Designing a minibinder against the bacterial ribonuclease VapC

The target was ribonuclease VapC: MKGWLLDTNVISELRKKNCHPAVKAWADRQSPTSFYLSTITMAEIRFGIEKAEDEAFRQELNQWLDQVLRPWFGDRLLGVDEDVILQWRWLVEKGRKQNYTFSQPDLFIAAIAVVHDLCVVTRNVGDFEKSGVPVFNPFLFAQ

The starting binder was: RELTPEEVLARSTRAVDEMLALLREALARATDPDHPVVVEARRAVKMLERIQNNLRTRGVEPGIAKYMQRFMELQFGGPLGRFAEEVRAYLAQ

Folding the sequences together gives this model.
């Protein structure tokens, strides 16, 4: 396993001053370069910012995204290329055979994780279980 | 306590510069390029150079000072701080 692909809820939690103790304890144990982010998650963050009503808050979060988040991840910000799309298509087929419908953003995140040998890190493990991708909930991390 | 943007910039730049110096020393003294500490140090230098460049060229805007402070405290008080200890132990051999 190459590293950890962080979901929106985990990134949002790690940003907080009063970060959940289990999440912080888990994150503190990991290699500093083992965290990855998908462009799917990045787009979800940007969309959430654009919908916020408070203009000053939007500006603050856009600055954080561009000046802190993007430089930190660099080439560990993973996009959707042909290999990821092929993997996504196989996961669509897997869901069809199990009579289960994944959310499409989650399915692209799972596909990225498979292609790059990553574990998905999320509070919502159930959203990923039928994909067969490794998944971990840091909110339940036992210290 | 919440630091001013100027204090955050100064502290962040110092922390990043000191970590880079440590990591570069480890890379300069390495004899085995596949040693786990060396592999991780090479990746961390790449990451920290991006942060250093961003701090130098954009500074710390007032609107992001608290987020930058929080982020740096998390990293240097956690995974980067722990890795710095590993690198120092590697160098002490």
């Amino acid at each position: 396993m190459k590293g950890w692909l962080l979901d929106t809820n985990v990134i949002s939690e790690l940003r907080k001053k009063n970060c959940h103790p289990a999440v912080k304890a888990w994150a503190d144990r990991q290699s500093p370069t083992s965290f990855y982010l998908s462009t799917i998650t990045m787009a979800e963050i940007r969309f959430g910012i654009e919908k916020a009503e408070d203009e000053a808050f939007r500006q603050e979060l856009n600055q954080w995204l561009d000046q802190v988040l993007r430089p930190w991840f660099g080439d560990r910000l993973l996009g959707v290329d042909e290999d990821v799309i092929l993997q996504w298509r196989w996961l669509v087929e897997k869901g069809r055979k199990q009579n289960y419908t994944f959310s499409q953003p989650d399915l692209f995140i799972a596909a990225i994780a498979v292609v790059h040998d990553l574990c998905v890190v999320t509070r919502n493990v159930g959203d990923f279980e039928k994909s067969g991708v490794p998944v971990f909930n840091p909110f339940l991390f036992a210290q | 306590r919440e630091l001013t943007p100027e204090e955050v910039l100064a502290r962040s730049t110092r922390a990043v510069d000191e970590m880079l110096a440590l990591l570069r020393e480890a890379l300069a003294r390495a004899t085995d390029p596949d040693h786990p500490v060396v592999v991780e140090a090479r990746r961390a230098v790449k990451m920290l150079e991006r942060i250093q460049n961003n701090l130098r060229t954009r500074g710390v805007e007032p609107g992001i000072a608290k987020y930058m402070q929080r982020f740096m405290e998390l990293q240097f008080g956690g995974p980067l701080g722990r890795f710095a200890e590993e690198v120092r132990a590697y160098l002490a051999q």

All structures and binding outcomes described here were predicted by computation rather than measured.

Round 1 combined R58V and R70L. Binder Arg58 lay against target Gln67, while binder Arg70 touched target Lys16 and Lys17 and hydrogen-bonded to the Lys16 backbone. Predicted affinity decreased, and both edits were dropped. Valine kept the Gln67 contact, but leucine reached only Lys17. Its side chain cannot donate a hydrogen bond, a plausible cost, although the edits were not tested separately.

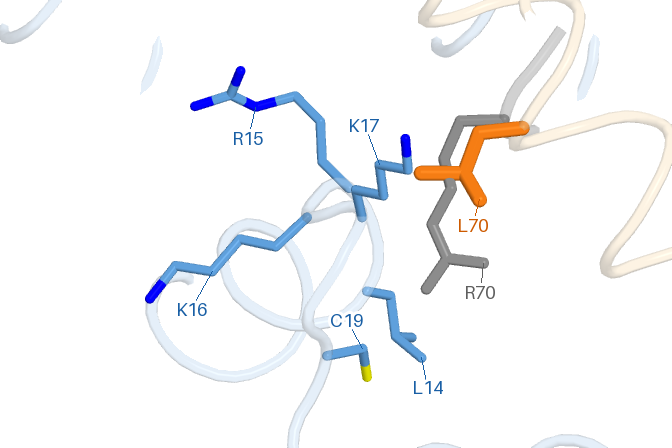
R70L near target Lys16 and Lys17, with the old side chain gray, the new one orange and target residues blue. Throughout, dashed lines are the polar contacts of just the one model drawn; a bond that most other predictions lack is treated as absent in the text.

Round 2 made E40H in the binder's second helix, where Glu40 hydrogen-bonded to target Ser31 and Thr33 and rested against Pro32. The modelled interface deteriorated, so glutamate stayed. Histidine only grazed Ser31 and Thr33, suggesting that a carboxylate was better suited to accept hydrogen bonds from this hydroxyl-bearing target loop.

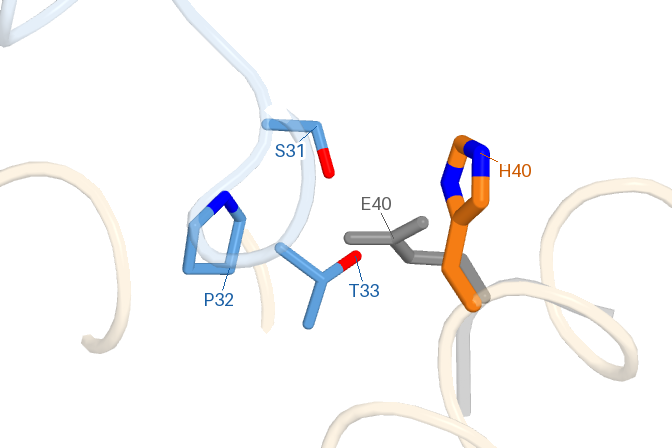
E40H beside target Ser31, Pro32 and Thr33.

In round 3, E61W replaced a binder loop glutamate that lightly brushed target Gln63 and Gln67. Predicted binding was weaker, and the edit was discarded. Tryptophan made only marginal contact with Gln67, and binder Met47 lost touch with target Thr33. The large ring probably found little to bury itself against among these polar side chains.

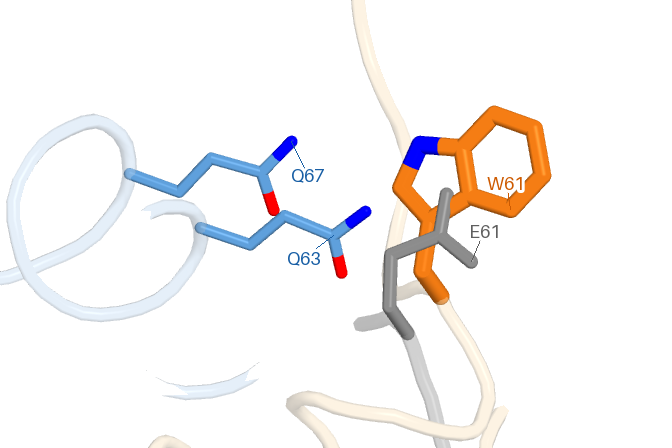
E61W near target Gln63 and Gln67.

Round 4 paired G59S with P79I. Binder Gly59 scarcely met target Gln67, and binder Pro79 sat against target Pro32. Predicted affinity was about the same, and neither edit was kept. Serine remained peripheral, while isoleucine reached target Phe35 as well as Pro32. Binder Arg58 gained hydrogen bonds to the target as binder Arg50 lost its own, so gains and losses may have cancelled.

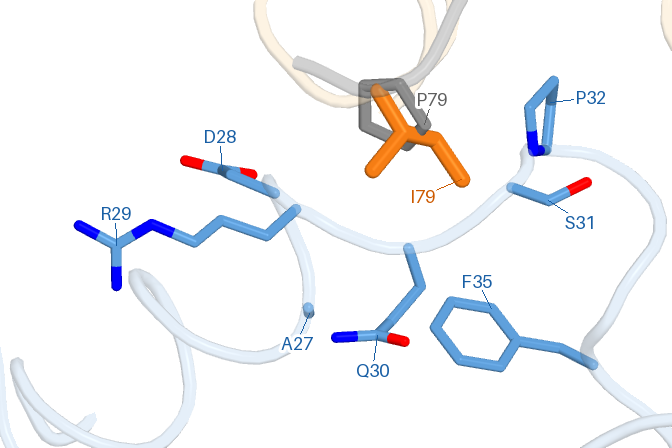
P79I near target Pro32 and Phe35.

Round 5 introduced R50M and N54W. Binder Arg50 hydrogen-bonded to the backbone of target Pro71 and Trp72 and touched Gly74; binder Asn54 bonded to the backbone of target Gln67 and touched Pro71. The modelled interface deteriorated, leaving the parent sequence unchanged. Methionine lay against Gly74 and tryptophan against Gln67 and Pro71, but the hydrogen bonds were gone. Nonpolar bulk seemed a poor partner for this exposed backbone.

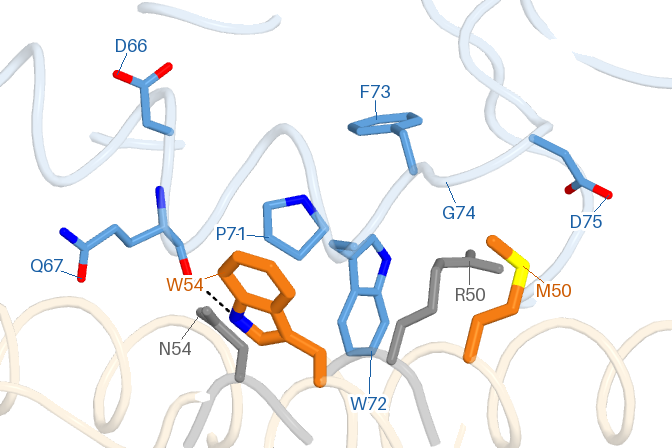
R50M and N54W near target Gln67, Pro71, Trp72 and Gly74.

Round 6 tried V60I at a binder loop position with no persistent target contact. Predicted binding was essentially unchanged, and valine stayed. Isoleucine also failed to engage the target, so its extra carbon presumably had nothing to act on.

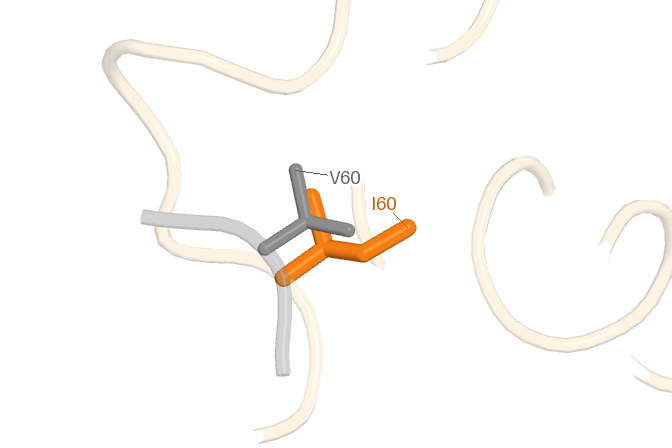
V60I, with no target residue close enough to show.

Round 7 brought R70W and F71M into the third helix. Binder Arg70 contacted target Lys16 and Lys17, bonding to the Lys16 backbone, and binder Phe71 lay against target Val68 and Trp72. Predicted affinity increased, and this design became the parent sequence.

The new tryptophan hydrogen-bonded to the backbone of target Leu14 and Lys16 and spread across Arg15, Lys16, Lys17 and Lys24. Methionine kept the phenylalanine's partners, and neighbouring binder Met72 gained contact with target Trp72. Unlike the earlier leucine, tryptophan offers both a hydrogen-bond donor and a broad face for long basic side chains to lie on. That may explain the gain, though the methionine could also have contributed.

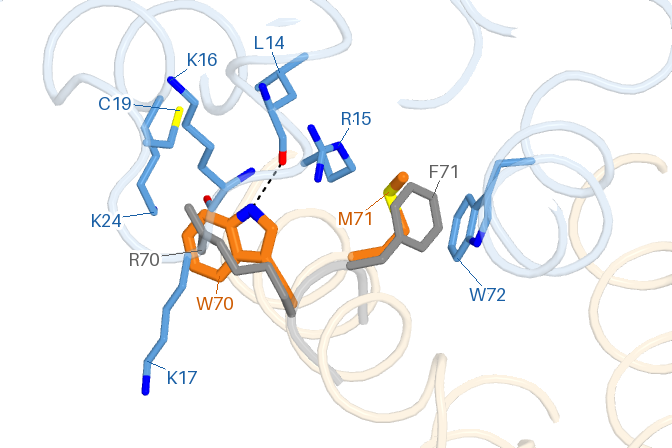
R70W and F71M near target Leu14, Lys16, Lys17, Lys24 and Trp72.

Round 8 made M19F in the first helix, where binder Met19 had no lasting contact with VapC. Predicted binding was weaker, and the edit was dropped. Phenylalanine made no lasting contact either, so the interface contacts did not explain the result.

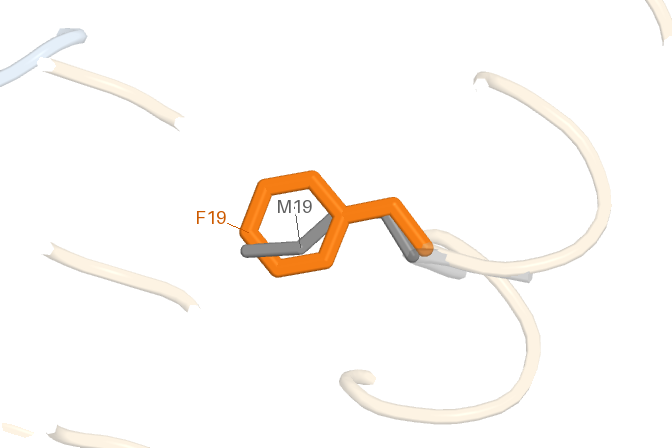
M19F, with no target residue near enough to draw.

In round 9, M71W replaced the binder methionine resting on target Val68 and Trp72. The modelled interface deteriorated, and methionine was retained. Tryptophan kept those partners and added target Ile11 and Leu14, but binder Tyr67 lost contact with target Arg15, and binder Pro79 with target Asp28. A side chain larger than methionine or phenylalanine may have displaced the helix; touching more residues did not ensure a better fit.

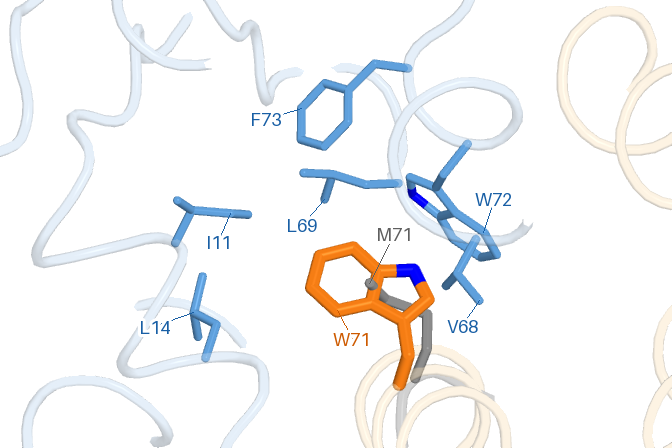
M71W among target Ile11, Leu14, Val68 and Trp72.

Round 10 tested F83V, shrinking a binder side chain that touched target Pro32. Predicted affinity hardly moved, and the parent sequence stood. Valine still reached Pro32, suggesting that an aromatic ring was unnecessary there, although binder Glu40 lost some of its contact with the same target loop.

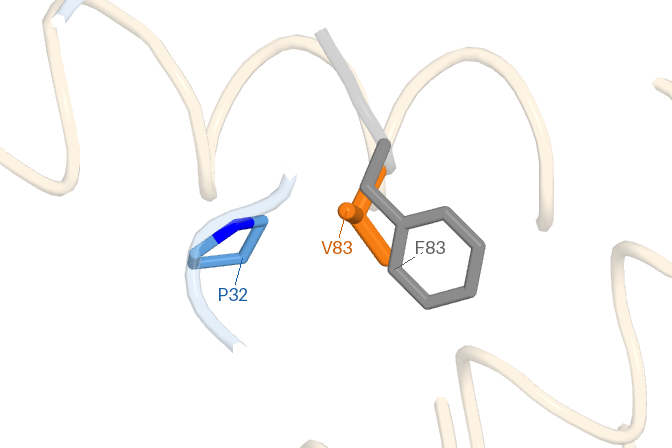
F83V beside target Pro32.

Round 11 combined E40K and P79R. Binder Glu40 hydrogen-bonded to target Ser31 and Thr33, and binder Pro79 lay against target Asp28 and Pro32. Predicted binding was far weaker, and both edits were rejected. The binder could no longer be placed reliably, so no new contacts could be assigned. Replacing a hydrogen-bond acceptor and crowding long, positive side chains around one loop may have disrupted the fit.

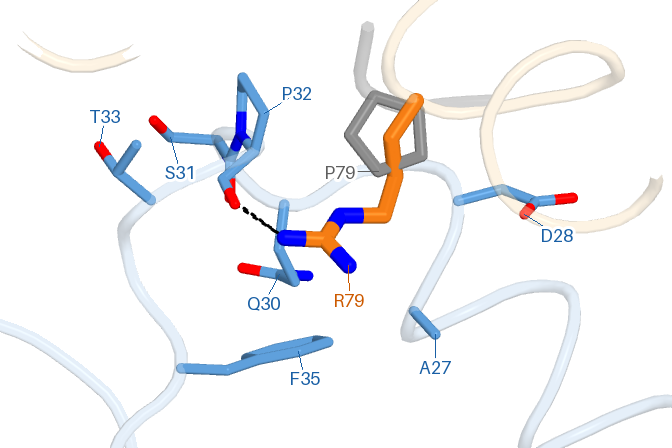
P79R near target Asp28 and Pro32.

Round 12 made R82S and F83W. Binder Arg82 hydrogen-bonded to the backbone of target Asp28, Arg29 and Gln30, while binder Phe83 touched target Pro32. Predicted affinity decreased sharply, and the pair was dropped. Serine lost stable contact, tryptophan stayed on Pro32, and binder Glu40 loosened as in round 10. Arginine suits the free carbonyls at the end of a target helix, so its removal was a likely cost, though the bulkier tryptophan could have shared the blame.

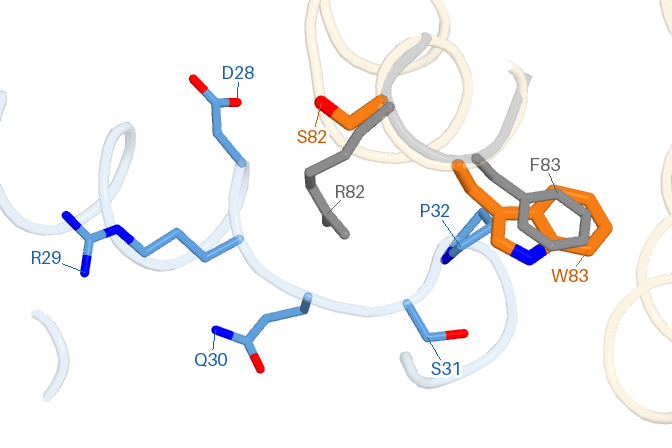
R82S and F83W near target Asp28, Arg29, Gln30 and Pro32.

Round 13 paired K46H with R58Q. Binder Lys46 formed a salt bridge with target Asp75, and binder Arg58 leaned on target Gln67. The modelled interface was about as good as before, and neither edit was adopted. Histidine hydrogen-bonded to Asp75, while glutamine had no regular partner. A hydrogen bond apparently could stand in for the salt bridge, and the arginine's contact seemed dispensable.

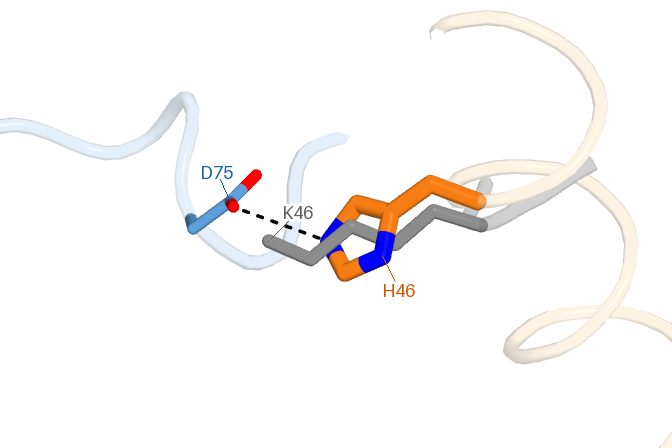
K46H beside target Asp75.

Round 14 introduced I64A near the start of the third helix, where binder Ile64 touched target Gln63 and Val68. Predicted binding was far stronger, and the edit entered the parent sequence.

Alanine sat against target Gln63 and Gln67. New hydrogen bonds joined binder Asn54 and the binder Gly59 backbone to target Gln67, and binder Arg50 to the backbone of target Phe73, although some contacts elsewhere were lost. The small, helix-favouring side chain probably let the surfaces settle together, bringing the surrounding polar groups within reach of each other.

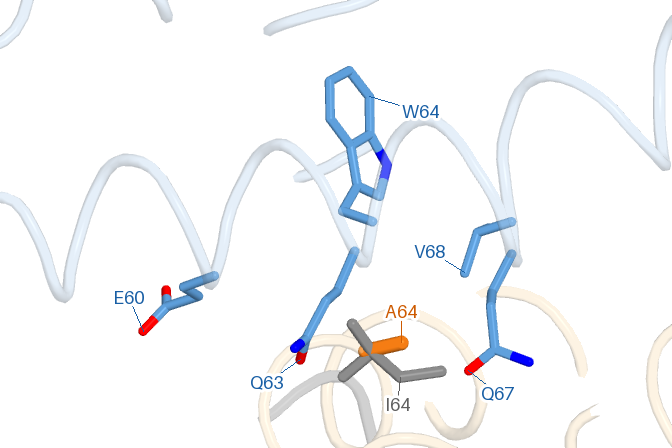
I64A near target Gln63, Gln67 and Val68.

Round 15 combined I51A and Y67Q. Binder Ile51 rested on target Pro71 and Trp72; binder Tyr67 lay against target Arg15, Glu60 and Trp64 and hydrogen-bonded to Glu60. Predicted affinity decreased, so neither edit was carried forward. Alanine fell out of contact, while glutamine kept Arg15 and Trp64 and traded Glu60 for a bond to the Arg15 backbone. Here, trimming side chains probably removed useful nonpolar surface.

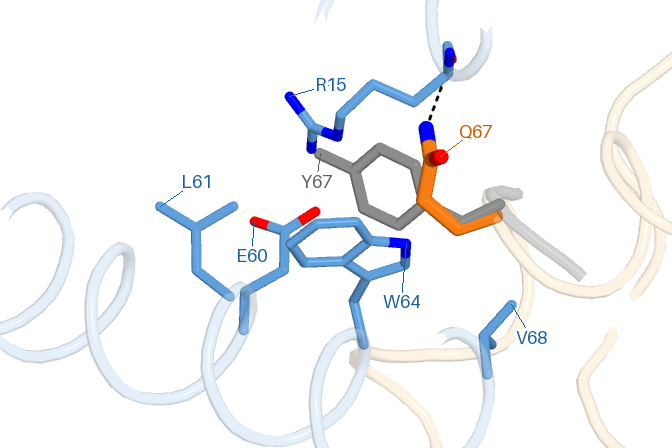
Y67Q near target Arg15, Glu60 and Trp64.

Round 16 made E40A and N54D. Binder Glu40 hydrogen-bonded to target Ser31 and Thr33, and binder Asn54 bonded to target Gln67 while touching Pro71. The modelled interface deteriorated greatly, and the parent sequence stood. Alanine no longer engaged the target, and aspartate kept only Pro71. Losing hydrogen bonds at separate sites likely compounded the damage, though each edit's share was unknown.

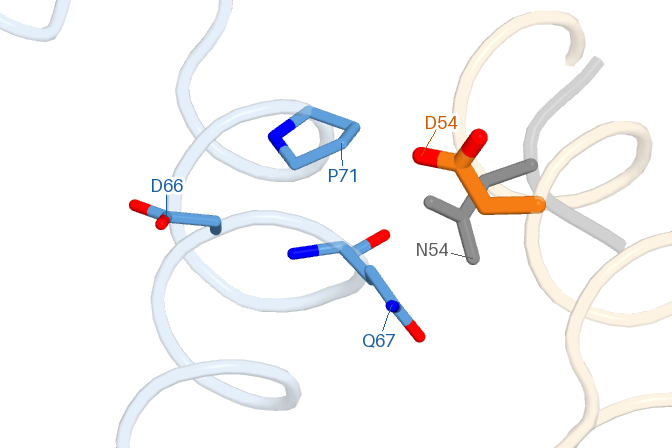
N54D near target Asp66, Gln67 and Pro71.

Round 17 tried M47Y and E61H. Binder Met47 touched target Trp72, and binder Glu61 now hydrogen-bonded to target Gln63 and, through its own backbone, to Gln67. Predicted binding was much weaker, and both edits were discarded. Tyrosine still met Trp72, and histidine kept the backbone bond but lost the bond to Gln63. Binder Asn54 and Gly63 also lost their bonds to these target glutamines, suggesting that one or both edits had disturbed the polar network.

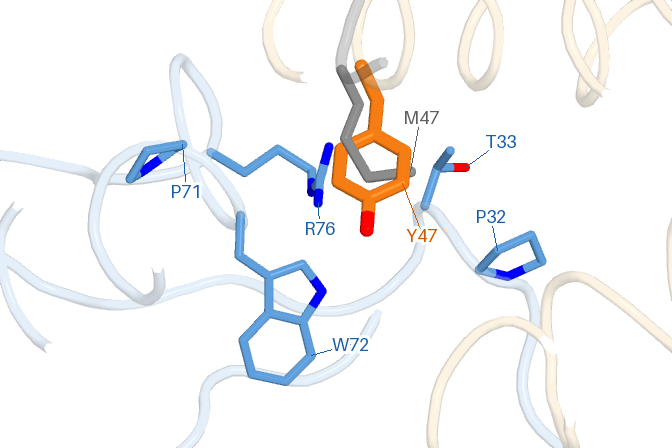
M47Y near target Thr33, Pro71 and Trp72.

The best design carried I64A, R70W and F71M, with a confidently modelled interface and far stronger predicted binding than the start. Its sequence was: RELTPEEVLARSTRAVDEMLALLREALARATDPDHPVVVEARRAVKMLERIQNNLRTRGVEPGAAKYMQWMMELQFGGPLGRFAEEVRAYLAQ

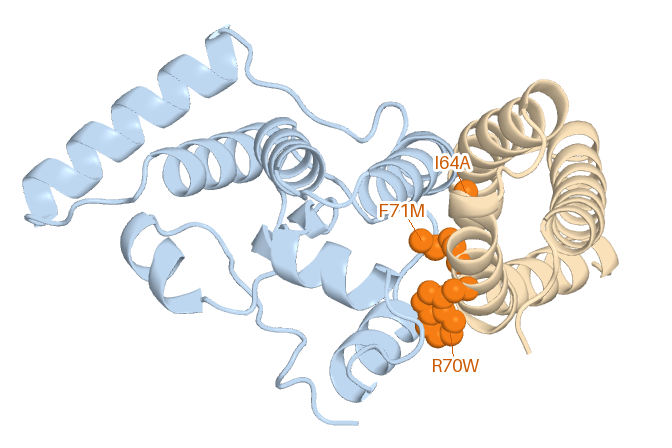
The final complex, with the target pale blue, the binder pale orange and the side chains changed by I64A, R70W and F71M as orange spheres.

The predictions favored an interface carried by the binder's second and third helices and the loop between them. Its centre was nonpolar and moderately sized, with binder Met47, Ile51 and Met71 covering target Val68, Pro71 and Trp72. A small alanine at binder position 64 gave the clearest single gain. Aromatic side chains able to donate hydrogen bonds suited binder positions 67 and 70, with tyrosine facing target Glu60 and tryptophan, introduced together with Met71, facing the target backbone at Leu14 and Lys16.

Around that centre, the predictions favored keeping polar partners: binder Glu40 for target Ser31 and Thr33, binder Arg50 and Arg82 for exposed target backbone, binder Asn54 and Glu61 for target Gln67 and Gln63, and a donor at binder position 46 for target Asp75. Several of these preferences rested on paired edits and were therefore less certain. The changes to avoid were those that stripped these hydrogen bonds, trimmed binder positions 51 and 67 together, or placed tryptophan at 61 or 71 or phenylalanine at 19.